Mutating a minibinder against persulfide dioxygenase

The target was a eukaryotic persulfide dioxygenase: MGSKPSKTEEKKPKEEPAKTQAPKEEPKKATPPPTTATSQPSLSEVKIPFQQLPSKSKVLMRQLYEEESWTYTFLLADEDSKEAVIIDPVKETFERDCAIIDDLGLKLLYALNTHVHADHITSAASLREKYGCKTAVGALGGAKPDLPLEHGMKIEFGKHHLECRYTPGHTDGCMTFVLDDQSMAFTGDALLIRGCGRTDFQAGSSEKLYDSIHQQIFTLPDNCILYPGHDYKGRDCTVVWEEKKFNPRLTKDKAGFVELMANLGLPHPKKIKESVPANLELS

The starting minibinder was: SNMIEELKKLIKSLNPEEQKELIEKFIKLLEELVKKKVDDPEEIKENLSILEIMRKRFKRRTEKALKEGRSIDEIVFKFIIQMMLFLGYV

This is the structural model for those sequences.
């Protein structure tokens, strides 16, 4: 197998698909799904400015949704070697993930987490027990993985790798994983579709989050596809240029972003406790 | 202080009826914030539908746990975490 073209000109100038705010096409109802991250358009998938990549990358990617927590798990594999990594695996979907790994004959090398999650239990240790893979998460997040991740590390699978970028702000240990050709990035809860992770929850910082996104994510090619760790509406992905233009939080300057995040009106457990007993007495 | 630890302490300080009232207060707060922060009527409807699915799931799981003589502390904790994350998305 020869080397494959890793850099092509298709990432160049961007279109301005700004007109493609296809409203109303959000998945509805109960549970929109894991969806294909491809490919051929529905009416709401208007112009992505560049060609899709799939024929040149030889990377299998499966985007898998856990509907209760709105968590995305990503399974990536080199098609030739079958070497694979999984990103943000979830306990509740362990059997689903194993079935896919087994059916496709994949050799799971790493179970990666973008951060130490508050909302669900990772299945990383269970996957290690079953497949012998290594667990990995950002070194500064307080966990003890087999491989503590640092900025600039590369996670190899077959002829490909994920570049680890340190993107703190939601948590101190948050990492973003960037595919070697920079066609895809897995942003965890740093950047979300038209949003971002909260910064007051797990030792977060809105100042750090702003810098992380602008320095590590918005510097990727404008046509890089961004895959979030969560989406409560089941939207599958966005693109760097779209979030640079339309993200209601990250299009502000840093001072505006910090002020916005401080004023989201999010309850703190202490304040909730104080109001619950009083309201019960007055009601 | 660590918000997660404070939340765990809060939940342990409440009996199951107080825990259910806390959850209902949270849901009502989220419904009001959705109506206040979201302009598109269809998006409001979708967000409120999601909150209703979560409310029904919480009710079913807590009823089952209590029927089986189990604590609902973990169910309440996970639900509050999810609600707090949802609120951060809106």
């Amino acid at each position: 197998m020869g080397s494959k073209p890793s850099k092509t000109e298709e990432k160049k100038p961007k279109e301005e698909p700004a007109k493609t705010q296809a409203p109303k096409e959000e998945p509805k109802k109960a549970t929109p799904p894991p969806t294909t991250a491809t490919s051929q358009p529905s009416l709401s998938e208007v112009k992505i400015p560049f060609q899709q990549l799939p024929s040149k990358s030889k990377v299998l990617m499966r985007q898998l949704y856990e509907e209760e927590s709105w968590t995305y798990t990503f399974l990536l594999a080199d098609e030739d070697s079958k070497e694979a990594v999984i990103i943000d695996p979830v306990k509740e979907t362990f059997e689903r993930d194993c079935a896919i790994i087994d059916d496709l004959g994949l050799k799971l090398l790493y179970a990666l987490n973008t951060h130490v999650h508050a909302d669900h239990i990772t299945s990383a240790a269970s996957l290690r027990e079953k497949y012998g893979c290594k667990t990995a998460v950002g070194a500064l997040g307080g966990a003890k993985p087999d491989l503590p991740l640092e900025h600039g590390m590369k996670i190899e699978f077959g002829k490909h790798h994920l570049e680890c970028r340190y993107t703190p702000g939601h948590t101190d240990g948050c990492m973003t994983f960037v595919l070697d050709d920079q066609s895809m990035a897995f942003t965890g809860d740093a950047l979300l579709i038209r949003g971002c992770g909260r910064t007051d929850f797990q030792a977060g910082s809105s100042e750090k989050l702003y810098d992380s996104i602008h320095q590590q994510i918005f510097t990727l090619p404008d046509n890089c596809i961004l895959y979030p760790g969560h989406d409560y509406k089941g939207r599958d992905c966005t693109v760097v240029w779209e979030e640079k233009k339309f993200n209601p939080r990250l299009t502000k300057d840093k001072a505006g972003f910090v002020e916005l995040m401080a004023n989201l009106g999010l309850p703190h457990p202490k304040k909730i406790k104080e109001s619950v007993p009083a309201n019960l007495e007055l009601s | 202080s660590n918000m997660i630890e404070e939340l765990k302490k809060l939940i342990k300080s409440l009996n199951p009826e107080e825990q259910k009232e806390l959850i209902e207060k949270f849901i009502k707060l989220l419904e009001e914030l959705v109506k206040k922060k979201v302009d598109d009527p269809e998006e409001i409807k979708e967000n409120l539908s999601i909150l209703e699915i979560m409310r029904k799931r919480f009710k079913r799981r807590t009823e089952k746990a209590l029927k089986e003589g189990r604590s609902i502390d973990e169910i309440v904790f996970k639900f509050i975490i999810q609600m707090m994350l949802f609120l951060g998305y809106v």

All structures and changes in binding described here came from computation, not experiment.

1. The first candidate was E46R/Q82G. Binder Glu46 had no lasting contact, while Gln82 lay against target Trp70 and hydrogen-bonded to the backbone of target Glu68. Computed binding went down, so the starting design remained the baseline. Arg46 only grazed target Lys233, and Gly82 kept neither glutamine contact. Removing that side chain probably cost both packing and helix stability.

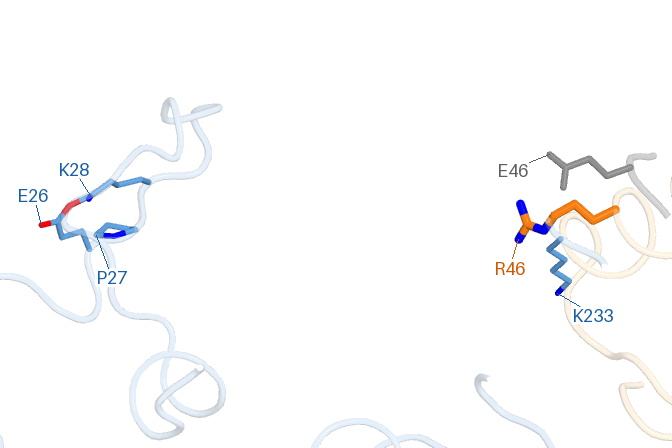
E46R near target Lys233, with the old side chain in gray, the new one in orange and target residues in blue. Dashes in these pictures mark polar contacts in a single prediction; the text counts only contacts that most of the models share.

2. K78E/L85I changed a lysine salt-bridged to target Glu92 and a leucine touching target Asp119 and Phe201. The calculation disfavored the pair. Ile85 kept only Asp119, and Glu78 had no steady partner. Reversing a charge opposite an acidic residue was a plausible cause, though it was not tested alone.

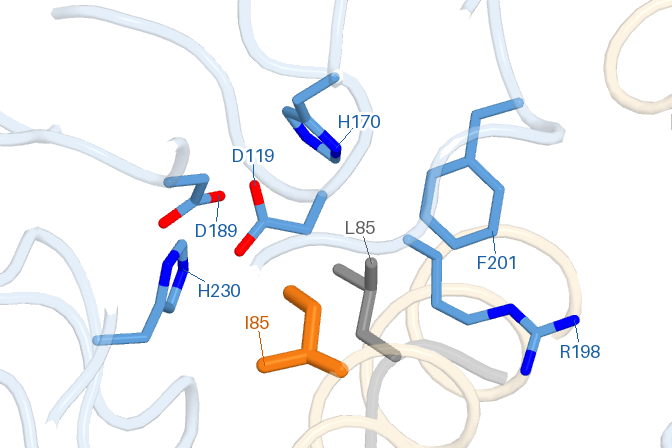
L85I with target Asp119, Phe201 and His230.

3. In R61F/L87M, the original arginine paired with target Glu68 and the leucine rested on target Leu266. The mutations were predicted to be tolerated, without gain, and were not kept. The binder shifted, with Phe61 against Glu68 and Met87 just brushing Leu266. Contacts gained and lost elsewhere may have canceled out.

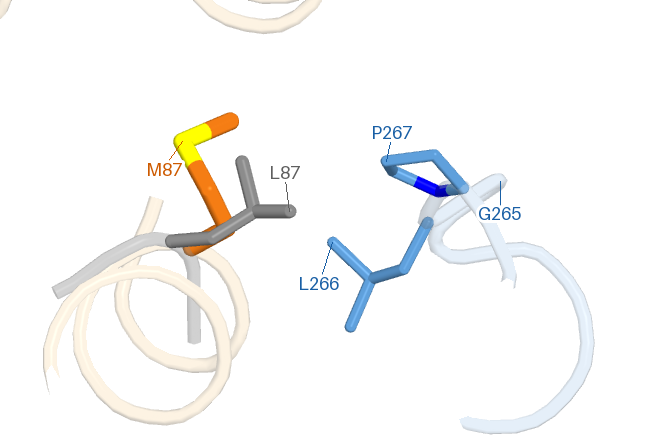
L87M beside target Gly265, Leu266 and Pro267.

4. Next came L7Q/K25R. Binder Leu7 touched target Pro269, and Lys25 contacted target Ser275 and Val276. The modelled interface deteriorated. Gln7 still reached Pro269 and Arg25 added contacts, including target Asn279, so the local contacts offered no clear explanation. A polar amide may have suited the proline ring less well than leucine did.

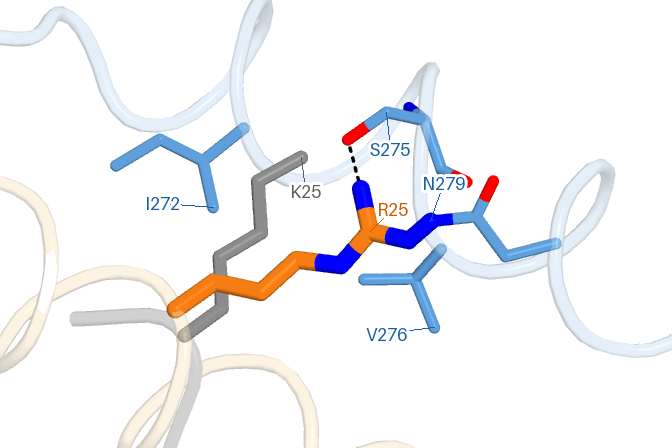
K25R with target Ser275, Val276 and Asn279.

5. E43Y/Y89R replaced a glutamate paired with target Lys233 and a tyrosine nestled among target Trp70, Leu192, His230 and Tyr232. This was predicted to be damaging. Tyr43 found no stable partner, while Arg89 formed salt bridges with target Asp119 and Asp189 but left Trp70 and Tyr232. The new ion pairs apparently did not repay the loss of the old one and of the aromatic packing.

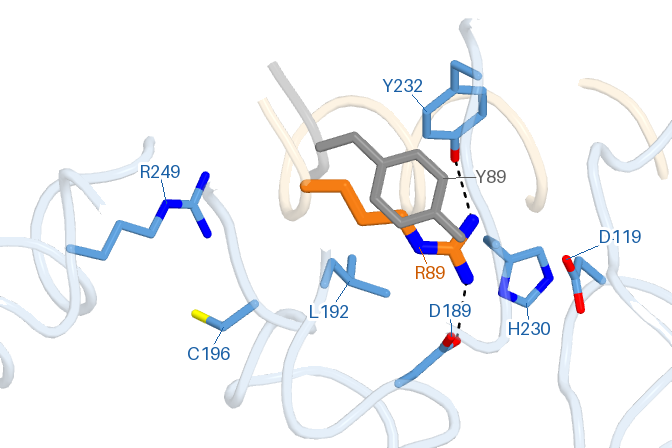
Y89R among target Asp119, Asp189, Leu192 and His230.

6. E43R/N47S altered the same glutamate, along with an asparagine that lay against target Tyr232 and hydrogen-bonded to it. Computed binding fell below the baseline. Arg43 placed a positive charge near target Lys233, and the shorter Ser47 hardly reached Tyr232. Repulsion, the missing bonds or both could have been responsible.

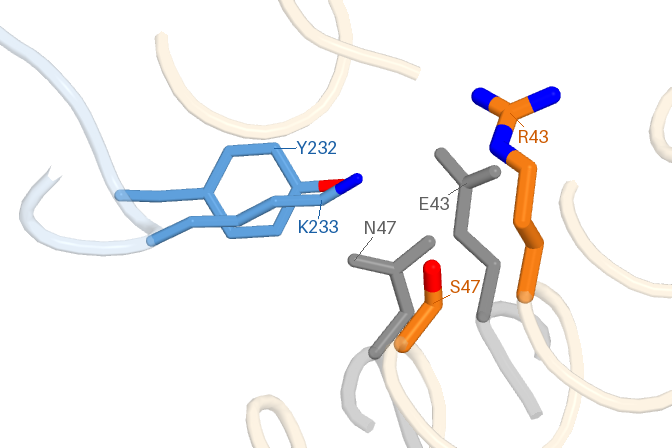
N47S and E43R opposite target Tyr232 and Lys233.

7. E21M/L87Y involved a glutamate with no regular target contact and the leucine on target Leu266. The candidate was disfavored by the calculation. Met21 reached target Leu280, and Tyr87 touched target Pro267 as well as Leu266. These added contacts did not explain the result.

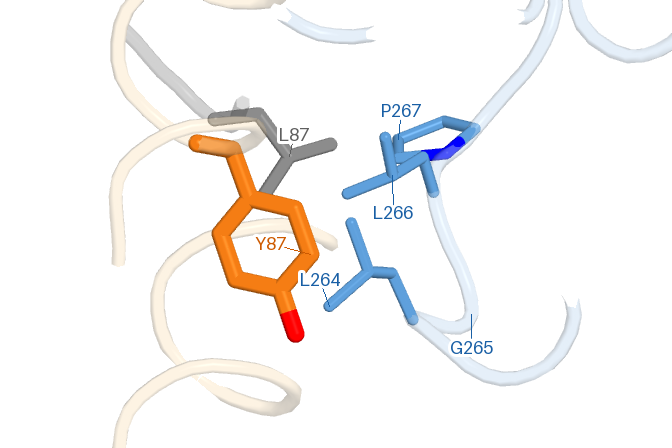
L87Y next to target Leu266 and Pro267.

8. Before R57Q/F86I, binder Arg57 formed a salt bridge with target Glu68, and Phe86 touched both Trp70 and Tyr232 of the target. The modelled interface deteriorated sharply. Gln57 stayed against Glu68 without the charge pairing, and Ile86 retained only Tyr232. A smaller, branched side chain probably could not span both rings, although this candidate alone could not apportion the loss.

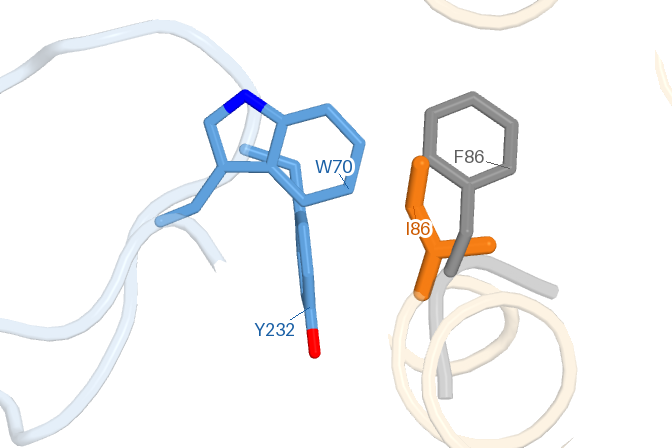
F86I with target Trp70 and Tyr232.

9. M84L/Y89K revisited the tyrosine and changed a methionine that touched target Phe201 and Pro269, its backbone hydrogen-bonded to target Arg198. Computed binding went down. Leu84 preserved those contacts, but Lys89 lost its packing with target Trp70, Leu192 and His230 and approached the positive target Arg235. As in candidate 5, a cation seemed a poor substitute for the ring.

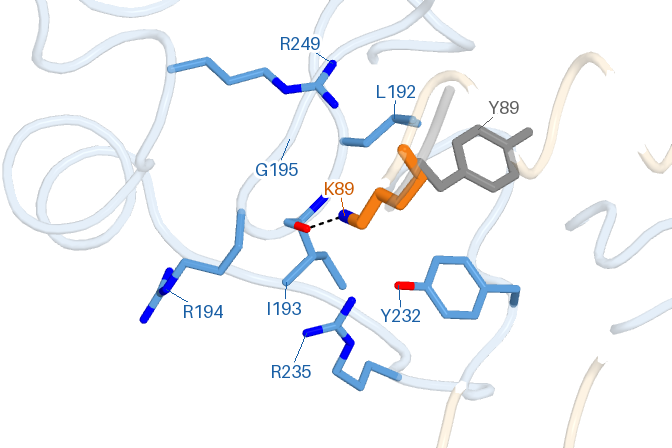
Y89K near target Ile193, Tyr232 and Arg235.

10. R57I/R61A removed both arginines paired with target Glu68. Computed binding was essentially unchanged, and the starting design stayed the baseline. Ile57 still touched Glu68, while Ala61 had no lasting contact. These salt bridges therefore looked dispensable, which pointed to F86I as the likelier problem in candidate 8.

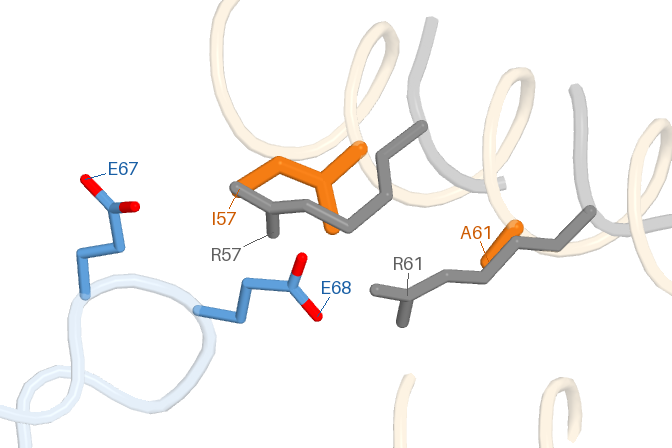
R57I and R61A facing target Glu67 and Glu68.

11. M3L/M84E exchanged two methionines: Met3 touched target Phe201 and His268, and Met84 contacted target Arg198, Phe201 and Pro269. The modelled interface improved, and both mutations entered the baseline. Leu3 kept the same partners, while Glu84 formed a salt bridge with Arg198 and lay against Phe201 and target Leu266, despite the nearby negative charge of target Asp200. The binder also shifted, moving its Leu85 from target Asp119 and Phe201 to Trp70 and His230. The charge pairing or the new seating may have helped, but neither mutation was isolated.

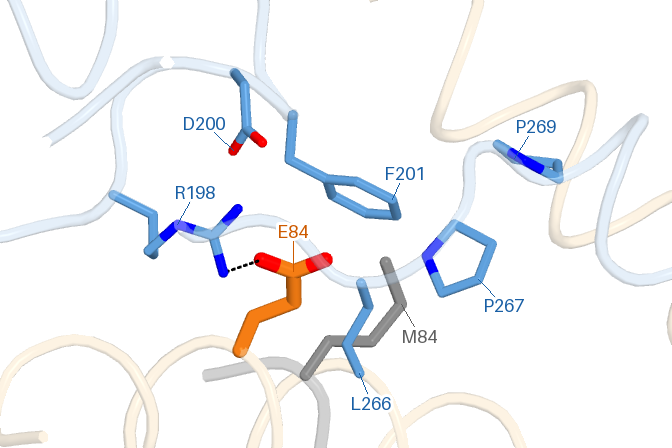
M84E among target Arg198, Asp200, Phe201 and Leu266.

12. F26W/I81A was built on this new baseline, where binder Phe26 touched target Leu266 and Ile272, and Ile81 touched target Ala118, Asp119 and Phe201. The combination was predicted to be damaging. Trp26 kept only Ile272, and the backbone of binder Gly88 lost its hydrogen bond to target Arg249. Ala81 had the same neighbors as isoleucine but presumably filled the space less well.

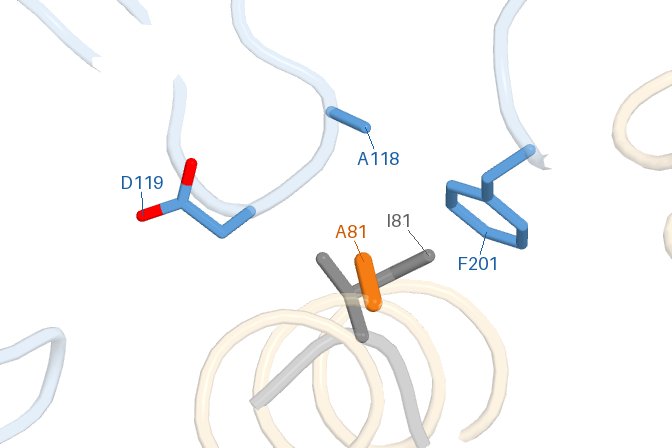
I81A with target Ala118, Asp119 and Phe201.

13. L10W/L85E replaced two leucines, the first against target Ile272 and Lys273 and the second against target Trp70 and His230. Computed binding dropped steeply. Trp10 kept its partners, but Glu85 sat near target Asp119 and Asp189. The binder moved, and its Gln82 and Phe86 came away from Trp70. Repulsion among the carboxylates was the most likely cause.

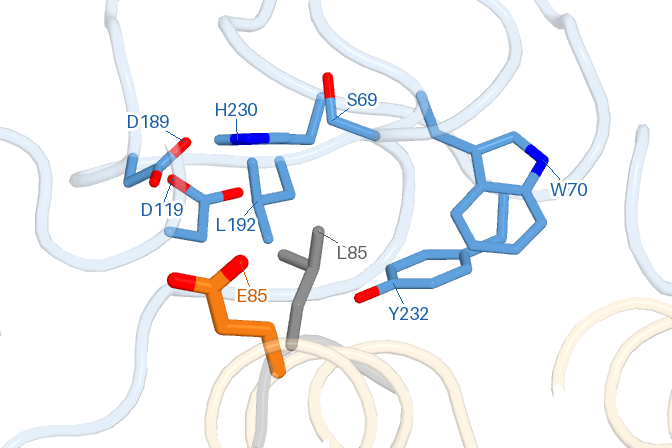
L85E with target Trp70, Asp119, Asp189 and His230.

14. F26W/I81L returned to the phenylalanine on target Leu266 and Ile272 and the isoleucine on target Ala118, Asp119 and Phe201. The calculation was indifferent, so the baseline stood. Both new residues preserved those contacts. Since this differed from candidate 12 only at position 81, the earlier loss appeared to stem from alanine's small size, at least alongside Trp26.

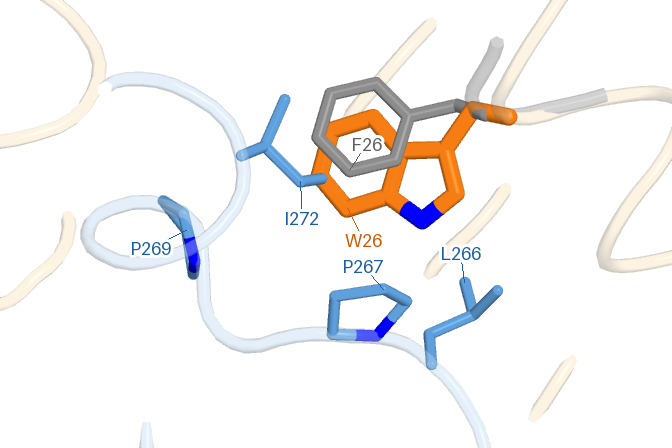
F26W beside target Leu266 and Ile272.

15. L29I/L85I changed one leucine touching target Pro267 and another touching target Trp70 and His230. The calculation favored the pair, and both were kept. Ile29 only skimmed target Gly265 and Leu266, while Ile85 held both partners. Binder Met83 gained contact with Leu266 and Arg57 paired with target Glu68, but Glu84 lost its salt bridge to target Arg198, suggesting that bridge was not essential. Subtle repacking may have produced the gain. L85I had also appeared in the disfavored candidate 2, but with K78E and different target neighbors.

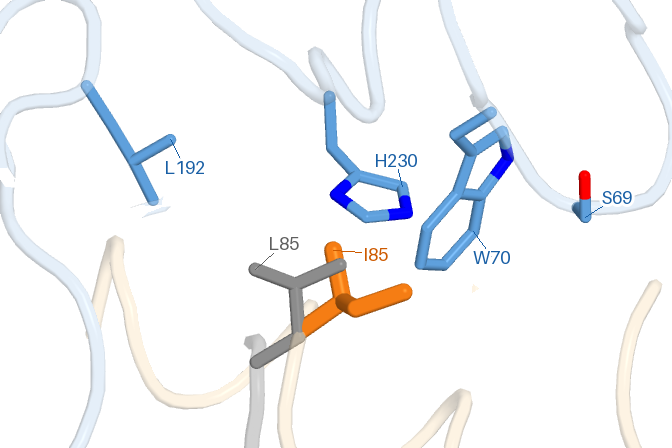
L85I with target Ser69, Trp70, Leu192 and His230.

The best design overall was candidate 15, carrying M3L/L29I/M84E/L85I. Its interface was modelled with confidence, and the calculation favored it by a wide margin over the start. Its sequence was: SNLIEELKKLIKSLNPEEQKELIEKFIKILEELVKKKVDDPEEIKENLSILEIMRKRFKRRTEKALKEGRSIDEIVFKFIIQMEIFLGYV

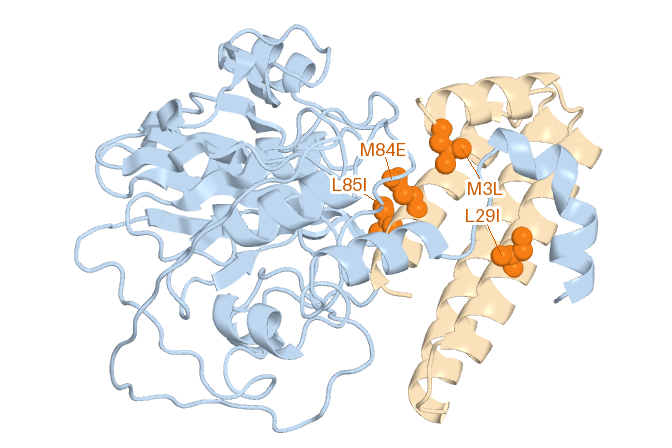
The final complex, with the target in pale blue, the binder in pale orange and the M3L/L29I/M84E/L85I side chains as orange spheres.

Taken together, the predictions favored a binder that covered target Trp70 and Tyr232, using Ile50 and Met54 from its third helix and much of its fourth. Although mutations always came in pairs, the results pointed to a bulky aliphatic residue at binder position 81, glutamine at 82, isoleucine or leucine at 85, and aromatic rings at 86 and 89. Glutamate at 84, beside target Arg198 and Phe201, was favored together with Leu3. Binder Glu43 opposite target Lys233, Asn47 on target Tyr232 and Lys78 opposite target Glu92 looked worth keeping, whereas the arginines at 57 and 61 were replaceable.

The predictions argued most strongly against candidates with an acid at binder position 85, near target Asp119 and Asp189, or without the ring at 86. They also disfavored those with very small residues at 81 or 82, cations at 89, or reversed charges at 43 or 78.